The target is an N-acetyltransferase domain-containing protein from Pseudomonadota.

Target sequence: MTPPNTQTAVVHDAANHRFTTHVDGYEGYVEYDMDGDVLVILHTIVPAEIGGRGIGAALTAAVLRHAREHALKIRPVCSYASAYMKRHPEYADLLAPGVSDLG

Starting minibinder: DNESIRILRRVLKRAKAEDMSAKTFDRLYDVAKKYGDKKVIRLQEQADDYAASGASSKNYAMAVKLLNKMIKEVKKLQ

Modelled complex:
């Protein structure tokens, strides 16, 4: 039995600078901006109605996989994304030059 | 008090203030990692998801509820 598609389906909406997923009629997303070849993670939004299901982590992981596949660097302005990358050191090479966790 | 409990209470205070920094998320993760208990880890992951940046006050209230449950579970493991 495969898991429900809505729990694993993250769509890259490049036109709106979002990685989105839809679960139970609600939309979760990561909002980003581009600074050359640097993907700047701005916001992680998960409505309360679908919270607690690991959607924020799934969205962030999708962004990081996309960055690796397309030779992009990451600037995690979003506090959650910053912490996520620190706990997942396999993504440390994606951090943009001069971007560090200042505190 | 145990240091893990003191850390979780500080995280709880930040969640109640709706002001979780990268360090706050790190400290929460470190406590869950230390114990390695499946229930504690699940509660940490759920609280993380609710408290993610851009979260509403409703989301932070849920994170607070889960953090209180996490504190209770950690106390059982001591």
């Amino acid at each position: 039995m495969t898991p429900p598609n809505t729990q694993t389906a993250v769509v890259h909406d490049a036109a709106n600078h979002r990685f989105t997923t839809h679960v139970d009629g609600y939309e979760g997303y990561v909002e980003y901006d581009m600074d050359g070849d640097v993907l700047v993670i701005l916001h992680t939004i998960v409505p309360a109605e679908i919270g607690g299901r690991g959607i924020g982590a799934a969205l962030t992981a999708a962004v990081l996989r996309h960055a690796r596949e397309h030779a992009l660097k990451i600037r995690p302005v979003c506090s959650y994304a910053s912490a996520y990358m620190k706990r997942h050191p396999e993504y440390a090479d994606l951090l943009a030059p001069g971007v560090s966790d200042l505190g | 008090d145990n240091e893990s409990i003191r850390i979780l209470r500080r995280v709880l205070k930040r969640a109640k203030a709706e002001d979780m920094s990268a360090k706050t998320f790190d400290r929460l993760y470190d406590v869950a990692k230390k114990y390695g208990d499946k229930k504690v880890i699940r509660l940490q992951e759920q609280a993380d998801d609710y408290a993610a940046s851009g979260a509403s006050s409703k989301n932070y209230a849920m994170a607070v509820k889960l953090l209180n449950k996490m504190i209770k579970e950690v106390k059982k493991l001591q």

Every structure and binding outcome described here is a computed prediction, and none has been measured.

The starting design has no trustworthy placement on the target, so we cannot say what its D26, in helix 2, touches. Does D26N tend to improve binding or spoil it? It improves predicted binding greatly. N26 rests against target A83 and hydrogen-bonds to the backbone of L102 and G103, at the target's C-terminus. A neutral amide can donate hydrogen bonds there, whereas aspartate cannot and may be repelled by the terminal carboxylate. This mutant becomes the template, the design we build on and compare against.

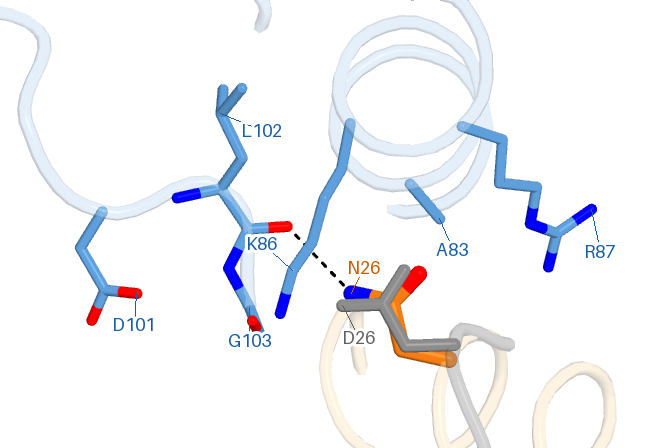
D26N, with the old side chain in gray, the new one in orange, and target residues including A83, R87, L102 and G103 in blue. Dashes in these pictures mark polar contacts in a single prediction; the description keeps to bonds found in a majority of the models.

Binder N59, in helix 4, hydrogen-bonds to the backbone of target V46 and A48 and lies against A48. Would you expect N59Y to loosen the binder's hold? Yes, the modelled hold is far looser, and we keep N59. The tyrosine leans on target P47 and A48 without those hydrogen bonds, while binder D49 trades its contact with target G54 for one with G51. Extra ring surface seems a poor exchange for an amide that pairs with exposed loop backbone.

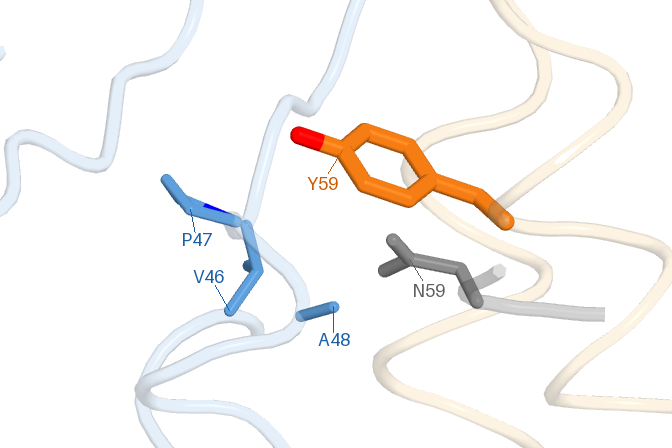
N59Y beside target V46, P47 and A48.

In helix 3, binder Q46 touches target G52. Is the Q46R mutant a weaker or stronger partner? Apparently neither, as the prediction hardly moves, and the template stays as it is. Arginine touches the same glycine, and its charge seems to find no partner.

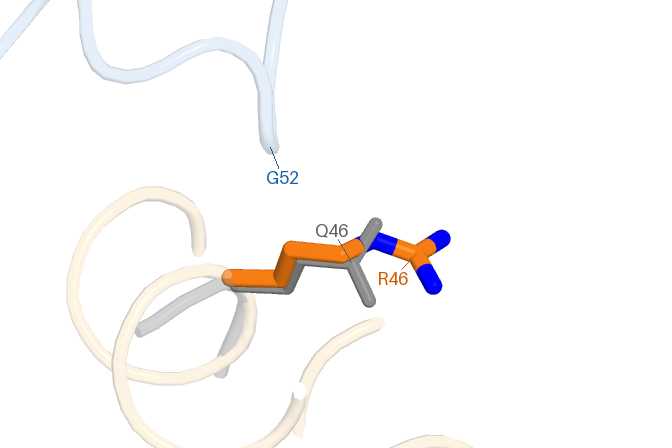
Q46R beside target G52.

Return to binder N59 and its hydrogen bonds to target V46 and A48. Can you tell me whether N59I improves or spoils binding? It is predicted to spoil it badly, and is dropped. The binder can no longer be placed reliably, so there are no new contacts to read. Isoleucine and tyrosine differ in shape but both lack the amide, which points again to those hydrogen bonds.

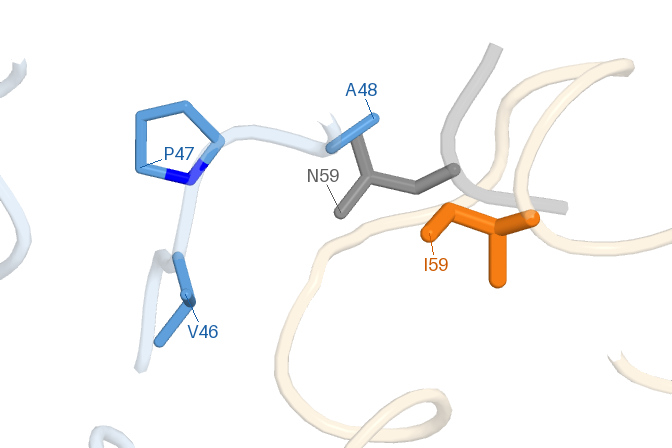
N59I with target V46, P47 and A48.

M20, in a binder loop, only grazes target S79. Would M20K weaken the grip? Yes, the computed grip is much weaker, and methionine stays. The mutant has no dependable position on the target, and so faint an original contact does not explain the loss. Perhaps a hydrophobic residue here helps hold the binder's own loop in shape.

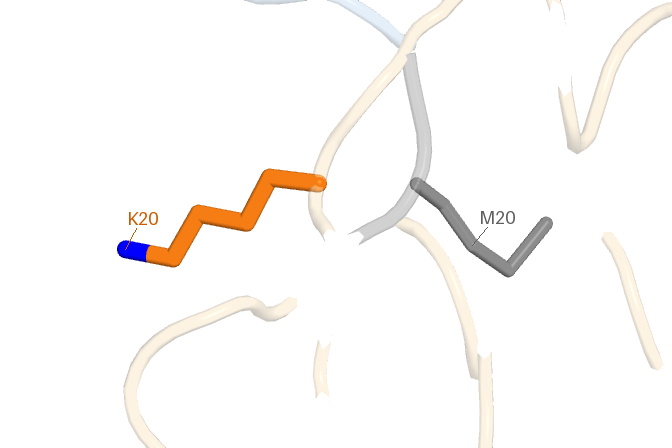
M20K laid onto the template's pose, with no target residue close enough to draw.

Binder F25, in helix 2, sits against S79, Y80 and A83 of a target helix, and its backbone hydrogen-bonds to target R87. Does F25V make a weaker or stronger partner? Far weaker, the prediction says, so we retain F25. Of those partners, valine keeps only A83, although binder A52 gains a contact with target T44. The short, branched side chain probably cannot span the patch that the ring covers.

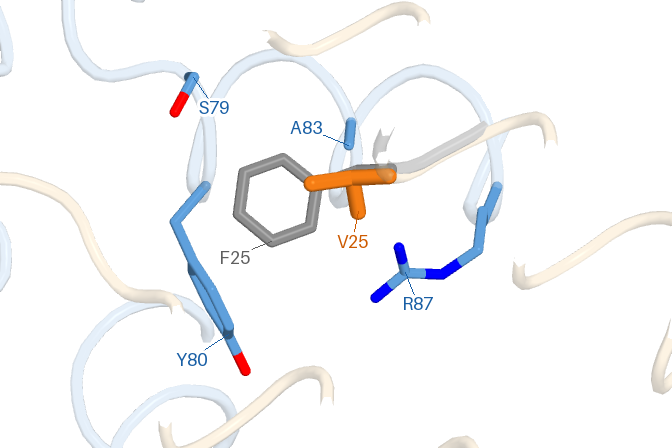
F25V with target S79, Y80, A83 and R87.

Binder D49, in helix 3, hydrogen-bonds to the backbone of target G52, R53 and G56 and nestles against G52 and G54. Does D49T help binding or harm it? It does great harm to predicted binding, leaves the binder's placement uncertain, and is discarded. This glycine-rich target loop leads into a helix, an arrangement whose backbone NH groups often cradle an anion. Threonine, neutral and shorter in reach, is presumably a poor substitute for the carboxylate.

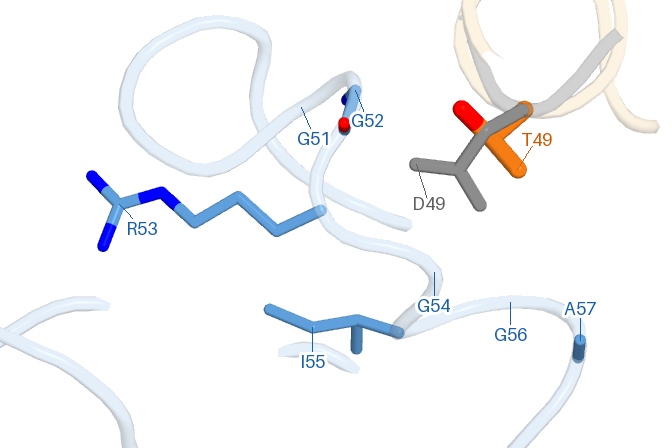
D49T laid onto the template's pose, with target residues G51 through A57.

The binder's loop residue S21 has just a glancing contact with target S79. Do you expect S21Y to loosen the hold? Yes, the modelled hold is plainly looser, and serine remains. Tyrosine only skims S79 too, so its bulk brings no new contact. The contacts do not reveal why it does worse.

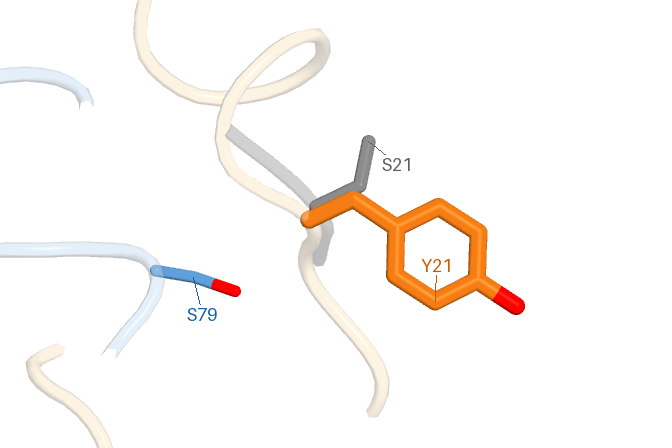
S21Y near target S79.

Consider binder D49 again, bonded to the backbone of target G52, R53 and G56. Is D49R the weaker or the stronger partner? Much weaker, by prediction, and we keep the aspartate. No reliable binding arrangement emerges. Arginine is long, positive and a hydrogen-bond donor, so it should be ill suited to a cradle of NH groups. Together with threonine, it suggests that this site favors a compact, negatively charged acceptor.

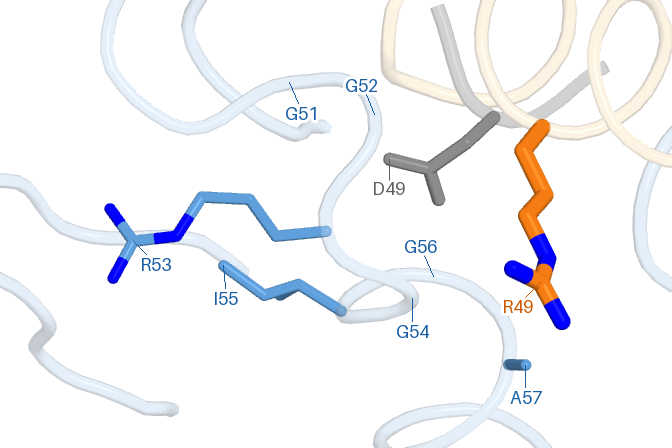
D49R with the target stretch from G51 to A57.

The binder's own G54, in a loop, brushes T44 and I45 on a target strand. Would you say G54H improves binding or spoils it? It improves predicted binding, and joins D26N in the template. Histidine still only brushes those residues, but its neighbor, binder S53, now rests on target I45. The benefit may come from the loop settling against the strand once the flexible glycine is replaced.

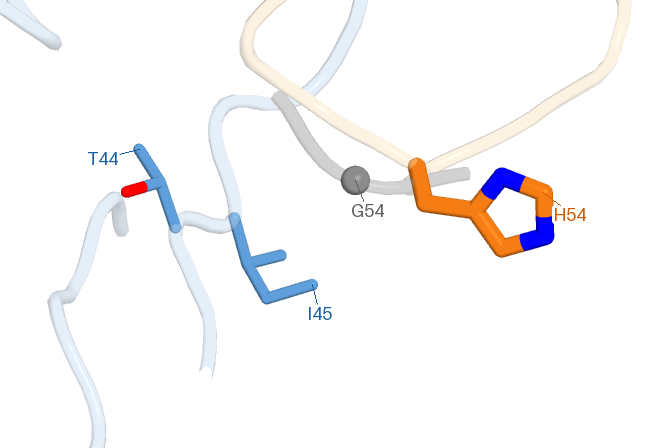
G54H beside target T44 and I45.

Binder I41, in helix 3, makes no consistent contact with the target. Should I41K loosen the hold? No, the computed hold is about the same, and the mutation is not carried forward. Lysine finds no steady partner either, probably because this position lies outside the interface.

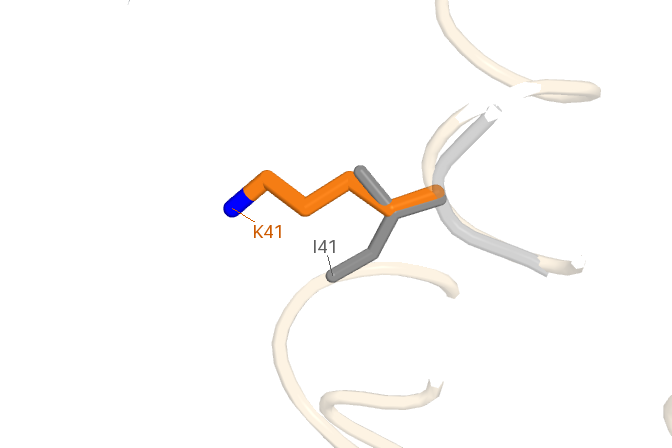
I41K, with no target residue near enough to be shown.

Back at binder F25, the ring covers target S79, Y80 and A83. Is the F25Y mutant a weaker or stronger partner? Weaker, it appears from the prediction, so phenylalanine stays. Tyrosine touches the same residues, and the contacts alone do not explain the drop. Its hydroxyl may be awkward to bury. With valine in mind, we can infer that the site prefers a side chain that is both large and nonpolar.

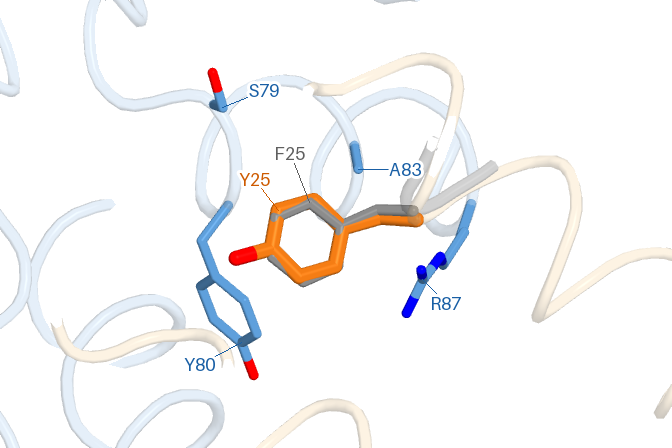
F25Y with target S79, Y80, A83 and R87.

Binder Q44, in helix 3, just reaches target R87. Does Q44F tend to improve or spoil binding? It improves modelled binding, and the template takes on F44. The ring makes fuller contact with R87. Aromatic faces pair well with arginine's flat, positive guanidinium group, which is a plausible source of the gain.

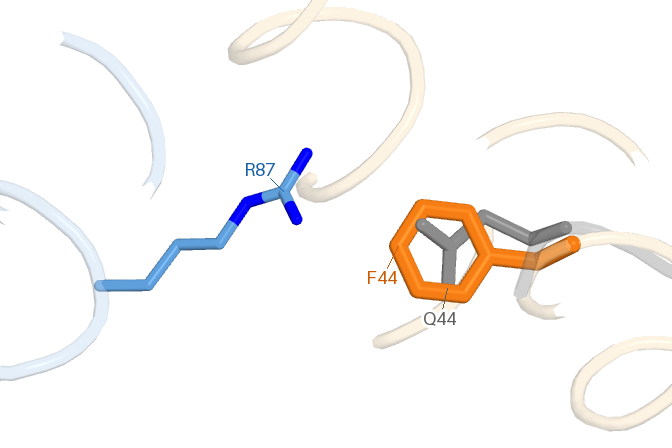
Q44F beside target R87.

One helical turn along, binder D48 forms a salt bridge with the same R87. Would you expect D48I to loosen the hold? Yes, the predicted hold loosens sharply, and D48 is kept. Isoleucine lies against target Y80, and binder S53 gains a backbone-to-backbone hydrogen bond with target T44. But the salt bridge is gone, as is the bond from binder F25's backbone to R87. The aspartate may both attract that arginine and position it for other partners.

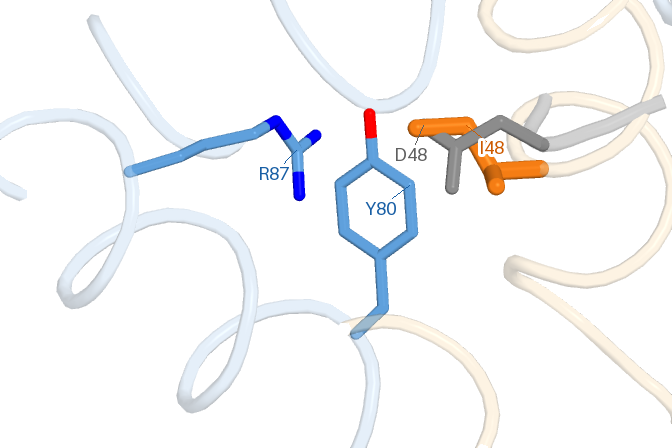
D48I with target Y80 and R87.

In the present template, the backbone of binder M20 hydrogen-bonds to target S79. Does M20F give a weaker or stronger partner? Stronger, according to the prediction, and F20 enters the template. The phenylalanine itself scarcely meets S79. Elsewhere, binder Q46 picks up contact with target G52, while binder K23 loses contact with target G103. These shifts offer no clear explanation. Since lysine fares so badly here, a hydrophobic side chain may act indirectly by supporting the binder's fold.

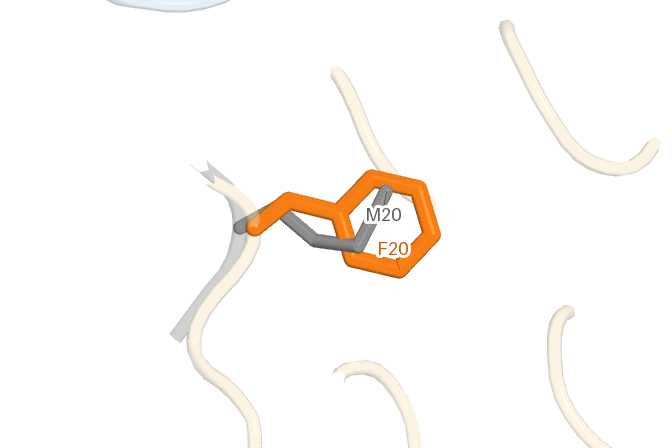
M20F, with no target residue close enough to appear.

With F20 in place, binder F44 touches target R87 only lightly. Can you say whether F44L improves or spoils binding? It spoils predicted binding severely and is set aside, the binder having no credible placement on the target. So light a contact does not account for so large a loss. Still, phenylalanine outdoes both glutamine and leucine, which suggests that the aromatic ring matters beyond being hydrophobic.

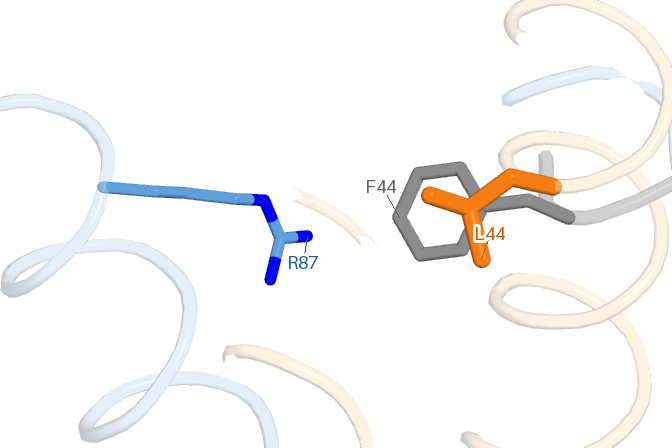
F44L beside target R87.

The best design overall carries D26N, G54H, Q44F and M20F. It is predicted to bind far better than the starting design, and its interface is modelled with confidence.

Final sequence: DNESIRILRRVLKRAKAEDFSAKTFNRLYDVAKKYGDKKVIRLFEQADDYAASHASSKNYAMAVKLLNKMIKEVKKLQ

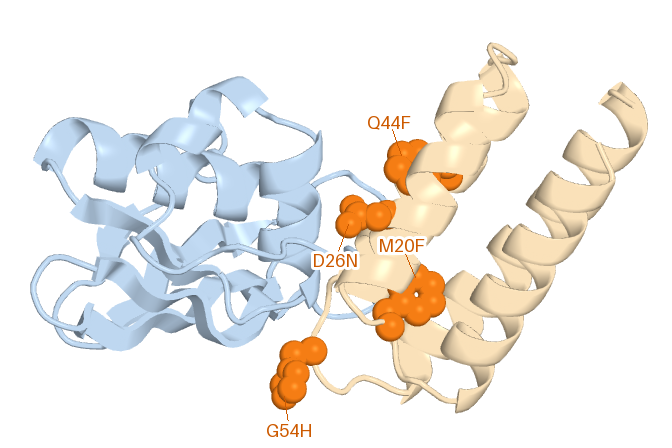
The whole final complex, with the target in pale blue, the binder in pale orange, and the side chains changed by M20F, D26N, Q44F and G54H as orange spheres.

So what does this target want from a binder? The predictions favor short polar side chains that pair with its exposed backbone. Binder D49 offers a carboxylate to the target stretch from G52 to G56, N59 offers an amide to target V46 and A48, and N26 does the same for target L102 and G103. Around these, in the final model, binder H54 lies along target H43 to I45, S53 bonds to target V46, Y50 bonds to target G51, and K58 forms a salt bridge with target E49, though the last three positions are untested by mutation.

On the target helix running from S79 to R87, the predictions favor phenylalanine at binder position 25 and, for R87, an aspartate at 48 with an aromatic ring at 44. They also favor phenylalanine at binder position 20 and histidine over glycine at 54, possibly for the sake of loop shape, while 41 and 46 accept a positive charge with little effect. They argue against replacing the aspartates at 48 and 49 or the amide at 59, shrinking or hydroxylating the ring at 25, and placing aspartate at 26, lysine at 20, tyrosine at 21 or leucine at 44.